# Antibody Fv variants against a bacterial ATP synthase delta/epsilon domain protein

Target, a bacterial ATP synthase F1 complex delta/epsilon subunit N-terminal domain-containing protein: MKLSIIDTEKTTTHTVNWVELNTPVGNMVIQEKHAPIVVELAPQQELLFELKNGEKQSITIVQGVAHVTREEVKILLPLAL

Starting antibody Fv: VH: QVQLVQSGAEVKKPGSSVKVSCKASGGVSLISHVSWVRQAPGQGLEWMGWIYPIKGKTNYAQKFQGRVIITADESSNTAYMELNSLKSEDTAVYYCAKFMNLDPTSGYPGPTGGLYIWGQGTMVTVSS VL: DIVLTQTPLSLPVSLGDQASISCRSSQSVVDSDGDTLLHWYLQKPGQSPKLLIYKVSNRFSGVPDRFSGSGSGTDFTLKISRVEAEDLGVYFCSQQDPDYRLTFGAGTKLELK

In the starting model, heavy CDR-H3 lay along target S58 to T60 and reached T12, H14 and L81. CDR-H1 met target Q45, E46 and L48, CDR-H2 met E55, and the light chain touched the target's C-terminus. Numbering is sequential along each chain, with antibody residues marked heavy or light. All structures and binding effects came from computation, not experiment.

## CDR-H3 and the light chain

The first candidate combined heavy G107->L + light S61->A. The glycine had no steady target contact, and the serine only grazed target V62. Its predicted binding was weaker than that of the starting design, which remained the current lead. No reliable pose emerged. Leucine may have restricted a turn that needed glycine, but the mutations were not tested separately.

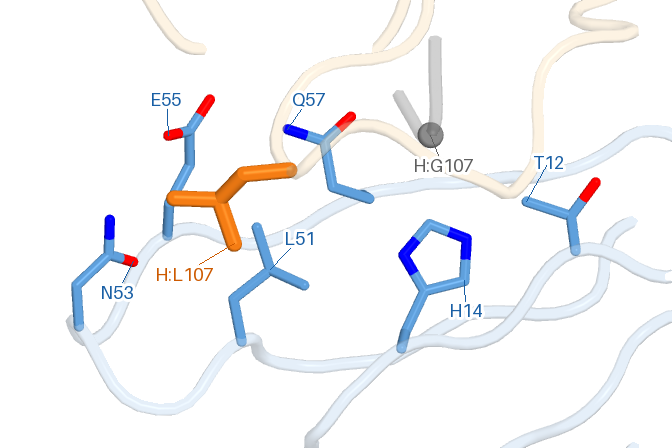
Heavy G107->L, laid onto the earlier pose near target T12, H14 and L51, with the old side chain gray, the new one orange and target residues blue. Dashes in these pictures mark polar contacts in a single prediction; the text goes by what most predictions agree on, which may be fewer bonds.

Heavy L102->M replaced a leucine that rested against target L81. In the prediction it made little difference to binding, and leucine was kept. Methionine touched the same residue, suggesting that either flexible nonpolar side chain could serve.

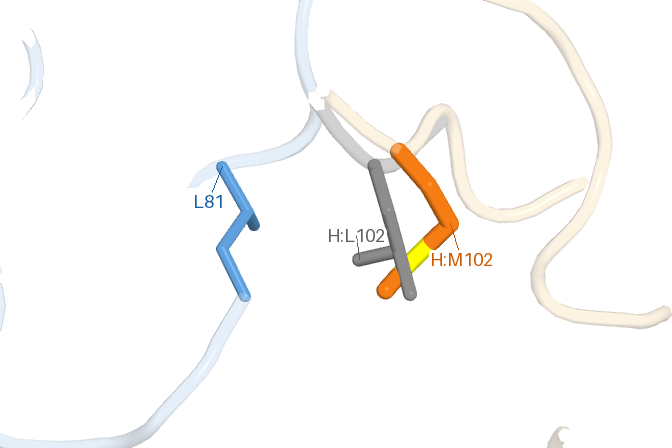
Heavy L102->M beside target L81.

Heavy D103->L removed an aspartate that lay against target T12 and I59 and hydrogen-bonded to H14. The computed effect on binding was favorable, and this candidate became the current lead. Leucine lost the H14 bond but contacted target I5, T12, I59 and L81, while its backbone bonded to K10. This largely nonpolar patch probably suited a hydrocarbon better than a carboxylate, which is costly to strip of water.

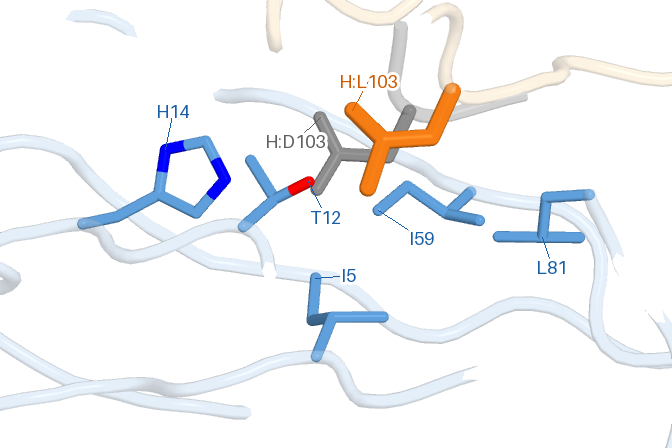
Heavy D103->L among target I5, T12, H14, I59 and L81.

## CDR-H2 and CDR-H3

Heavy K55->R exchanged a CDR-H2 lysine that formed a salt bridge with target E55. Predicted affinity turned out lower, so lysine stayed. Arginine preserved the bridge and also lay against E55, leaving the decline unexplained by the contacts.

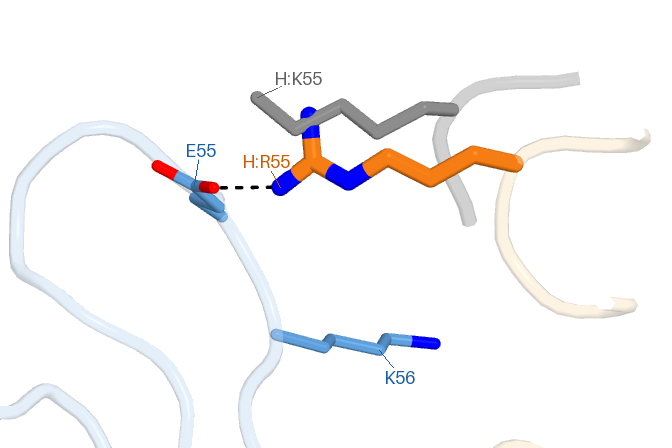
Heavy K55->R beside target E55 and K56.

Heavy P109->V replaced a CDR-H3 proline seated against target Q57 and I59. Set against the current lead, the variant was a weaker binder in the model and was dropped. It could not be placed with confidence. Proline's ring restricts the backbone and may have held the loop in a shape that valine could not maintain.

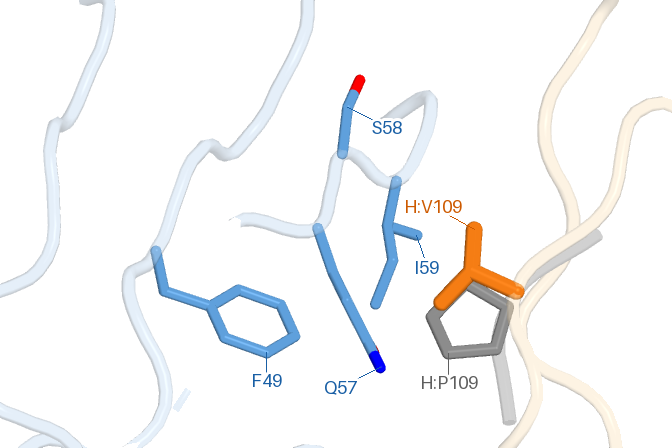
Heavy P109->V near target F49, Q57, S58 and I59.

Heavy Y108->H altered a tyrosine that hydrogen-bonded to target E55 and Q57 and leaned on Q57. Modelled binding was on par with that of the current lead, which was retained. Histidine made no lasting target contact, so the tyrosine's hydrogen bonds may have offered little advantage over bonds to water.

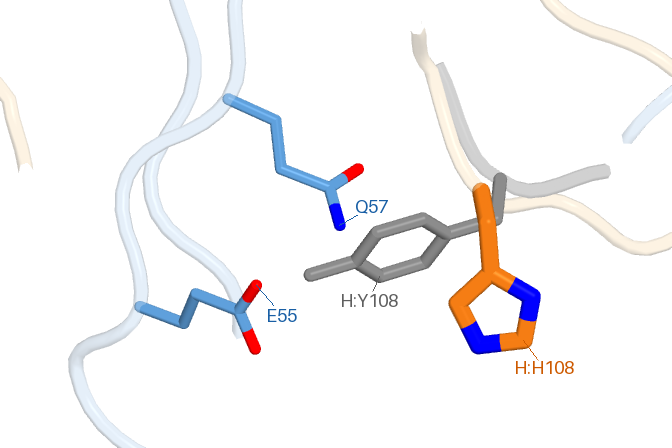
Heavy Y108->H near target E55 and Q57.

Heavy M100->R changed a methionine lying against target T60. The prediction marked this as a loss for binding, and it was not carried forward. No dependable pose was obtained. Arginine probably brought a bulky charged group to a spot near target T60 and V62 that could not compensate it.

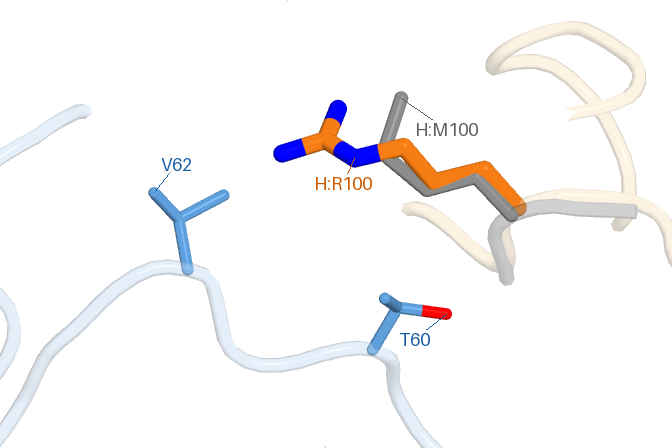
Heavy M100->R near target T60 and V62.

Heavy I54->E replaced a CDR-H2 isoleucine in contact with target K56. Its predicted effect on binding was favorable, making this the current lead. Glutamate kept that contact and added a hydrogen bond to the K56 backbone. Elsewhere, heavy I31 gained contact with target Q57 and S58, while hydrogen bonds from heavy S32 to target S58 and from light S61 to target Q44 disappeared. A polar side chain plausibly suited this charged stretch better than isoleucine.

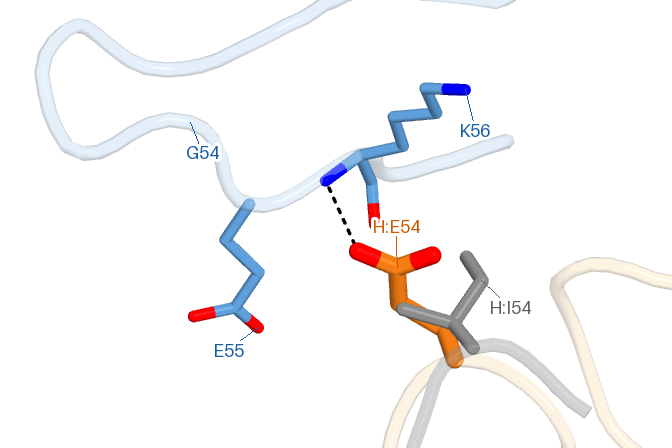
Heavy I54->E beside target G54, E55 and K56.

## CDR-H1

Heavy G27->L added a side chain to a glycine whose backbone hydrogen-bonded to the backbone of target E46. Computed affinity came out lower, and glycine was retained. Leucine reached target N22, but the backbone bond was lost, as were the contacts of heavy I31 with target Q57 and S58. Glycine's conformational freedom probably helped the loop approach the target strand.

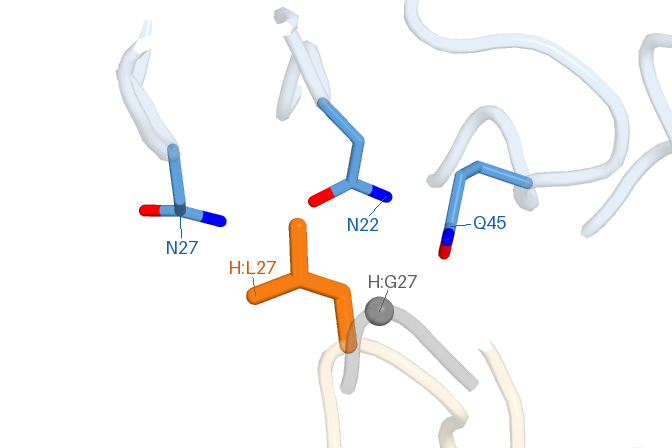
Heavy G27->L near target N22, N27 and Q45.

Heavy I31->S shortened an isoleucine nestled against target L48, K56, Q57 and S58. The variant was predicted to be a far weaker binder than the current lead and was discarded. No trustworthy pose was found. A small polar serine presumably could not replace the nonpolar bulk spanning these target strands.

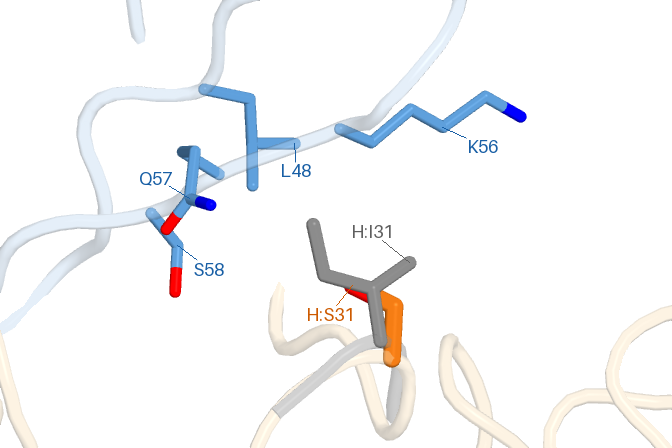
Heavy I31->S, laid onto the earlier pose, with target L48, K56, Q57 and S58.

## The heavy loops along target K56 to V62

The next candidate combined heavy L102->F + P104->V. The leucine contacted target L81, whereas the proline only brushed K10 and L81. Predicted binding was stronger than that of the current lead, and both mutations were carried forward. Phenylalanine covered target V62 as well as L81, while valine had no persistent contact. Heavy Y108 gained contact with target L51, and heavy L103 lost its backbone bond to K10. Wider nonpolar coverage by the ring, a change in loop shape after removing proline, or both could have been responsible.

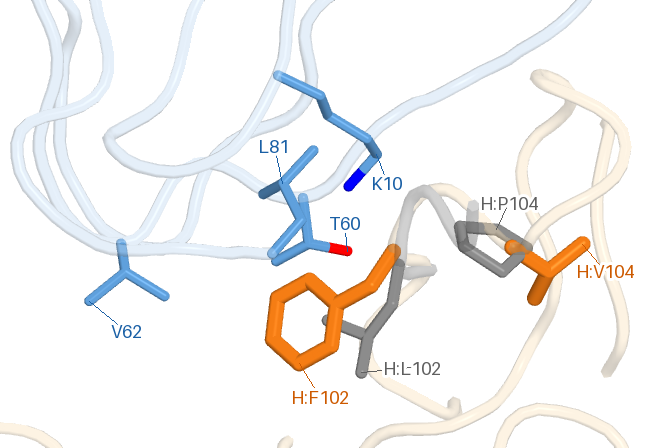
Heavy L102->F + P104->V near target K10, T60, V62 and L81.

Heavy I31->S was then tried in this new background, where the isoleucine touched target L48, K56 and Q57. It was a large loss for modelled binding, and isoleucine stayed. Again no convincing pose resulted, suggesting that the altered CDR-H3 could not make up for this CDR-H1 anchor.

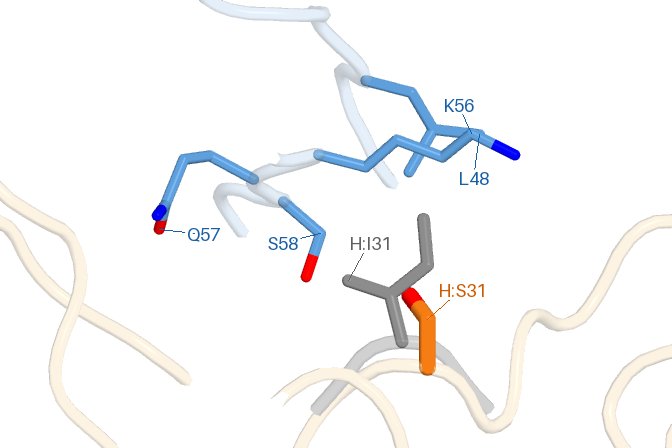
Heavy I31->S, overlaid on the preceding lead's pose, with target L48, K56, Q57 and S58.

Heavy E54->S removed the glutamate that lay against target K56 and bonded to its backbone. The computed effect on binding was about neutral, and glutamate was kept. Serine scarcely reached K56. The earlier gain at this position may therefore have owed more to replacing isoleucine with a polar residue than to glutamate's charge or hydrogen bond.

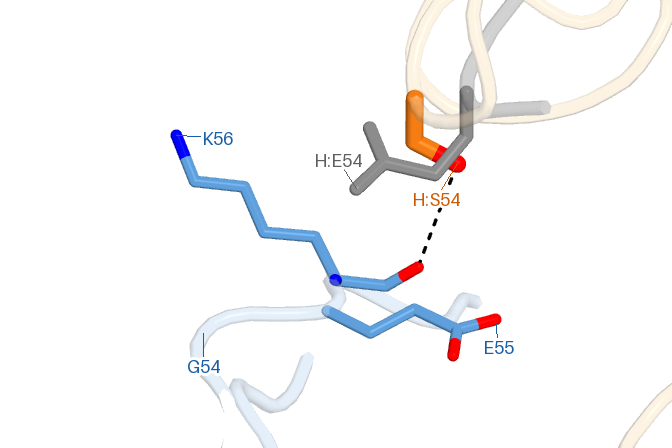
Heavy E54->S beside target G54, E55 and K56.

Heavy N101->G removed the side chain of an asparagine that hydrogen-bonded to target S58 and, through its backbone, to T60. Predicted affinity turned out much lower, and the current lead was unchanged. The backbone bonds to T60 survived, but the S58 bond vanished, along with the backbone bonds from heavy G27 to target E46 and from heavy G107 to target H14. Asparagine probably both engaged the target and steadied a loop that glycine left too flexible.

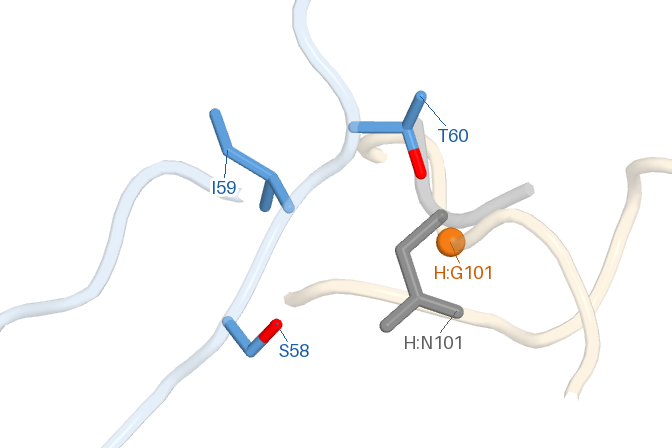
Heavy N101->G along target S58, I59 and T60.

Heavy L103->F enlarged the leucine set against target I5, T12 and I59. Compared with the current lead, the variant was a weaker predicted binder and was not adopted. Phenylalanine kept those contacts and added target L81, but heavy G107 and Y108 lost their hold on target H14, and heavy G27 lost its bond to E46. The ring may have been too large to fit without displacing its neighbors.

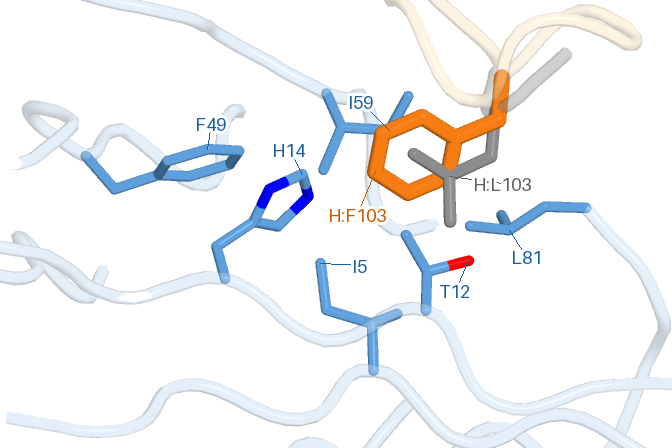
Heavy L103->F among target I5, T12, H14, F49, I59 and L81.

## The resulting interface

The best design carried heavy I54->E + L102->F + D103->L + P104->V. It was predicted to bind far better than the starting design, with moderate confidence in the modelled interface.

Final antibody Fv: VH: QVQLVQSGAEVKKPGSSVKVSCKASGGVSLISHVSWVRQAPGQGLEWMGWIYPEKGKTNYAQKFQGRVIITADESSNTAYMELNSLKSEDTAVYYCAKFMNFLVTSGYPGPTGGLYIWGQGTMVTVSS VL: DIVLTQTPLSLPVSLGDQASISCRSSQSVVDSDGDTLLHWYLQKPGQSPKLLIYKVSNRFSGVPDRFSGSGSGTDFTLKISRVEAEDLGVYFCSQQDPDYRLTFGAGTKLELK

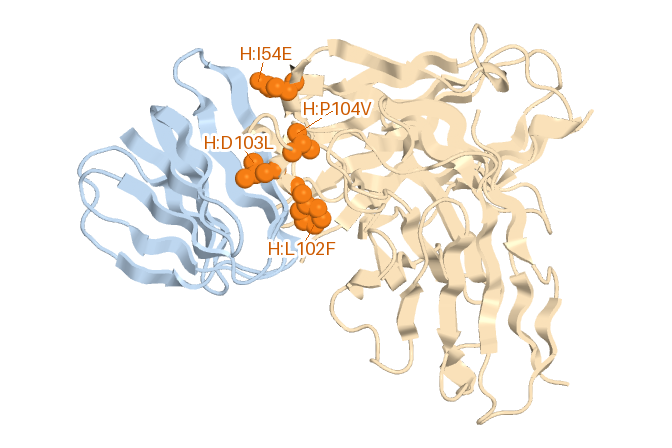
The final complex, with the target pale blue, the antibody pale orange and side chains differing from the start shown as orange spheres.

The predictions favored a binder that paired its backbone with target E46 and T60 and placed well-fitted nonpolar side chains nearby. Heavy I31, against target L48, and heavy N101, bonded to target S58, mattered most among the positions tested. Heavy 103 favored leucine over either aspartate or phenylalanine at the patch formed by target I5, T12 and I59. Heavy 102 accepted leucine or methionine against target L81, and phenylalanine there was favored together with heavy V104, without being tested alone.

Near target E55 and K56, the models preferred lysine at heavy 55 and a polar residue at heavy 54, while heavy 108 tolerated either tyrosine or histidine. They argued against shrinking heavy I31 or N101, putting arginine at heavy 55 or 100, and replacing the likely loop-shaping residues heavy G27 and P109. The same caution may apply to heavy G107, which was changed only alongside light S61.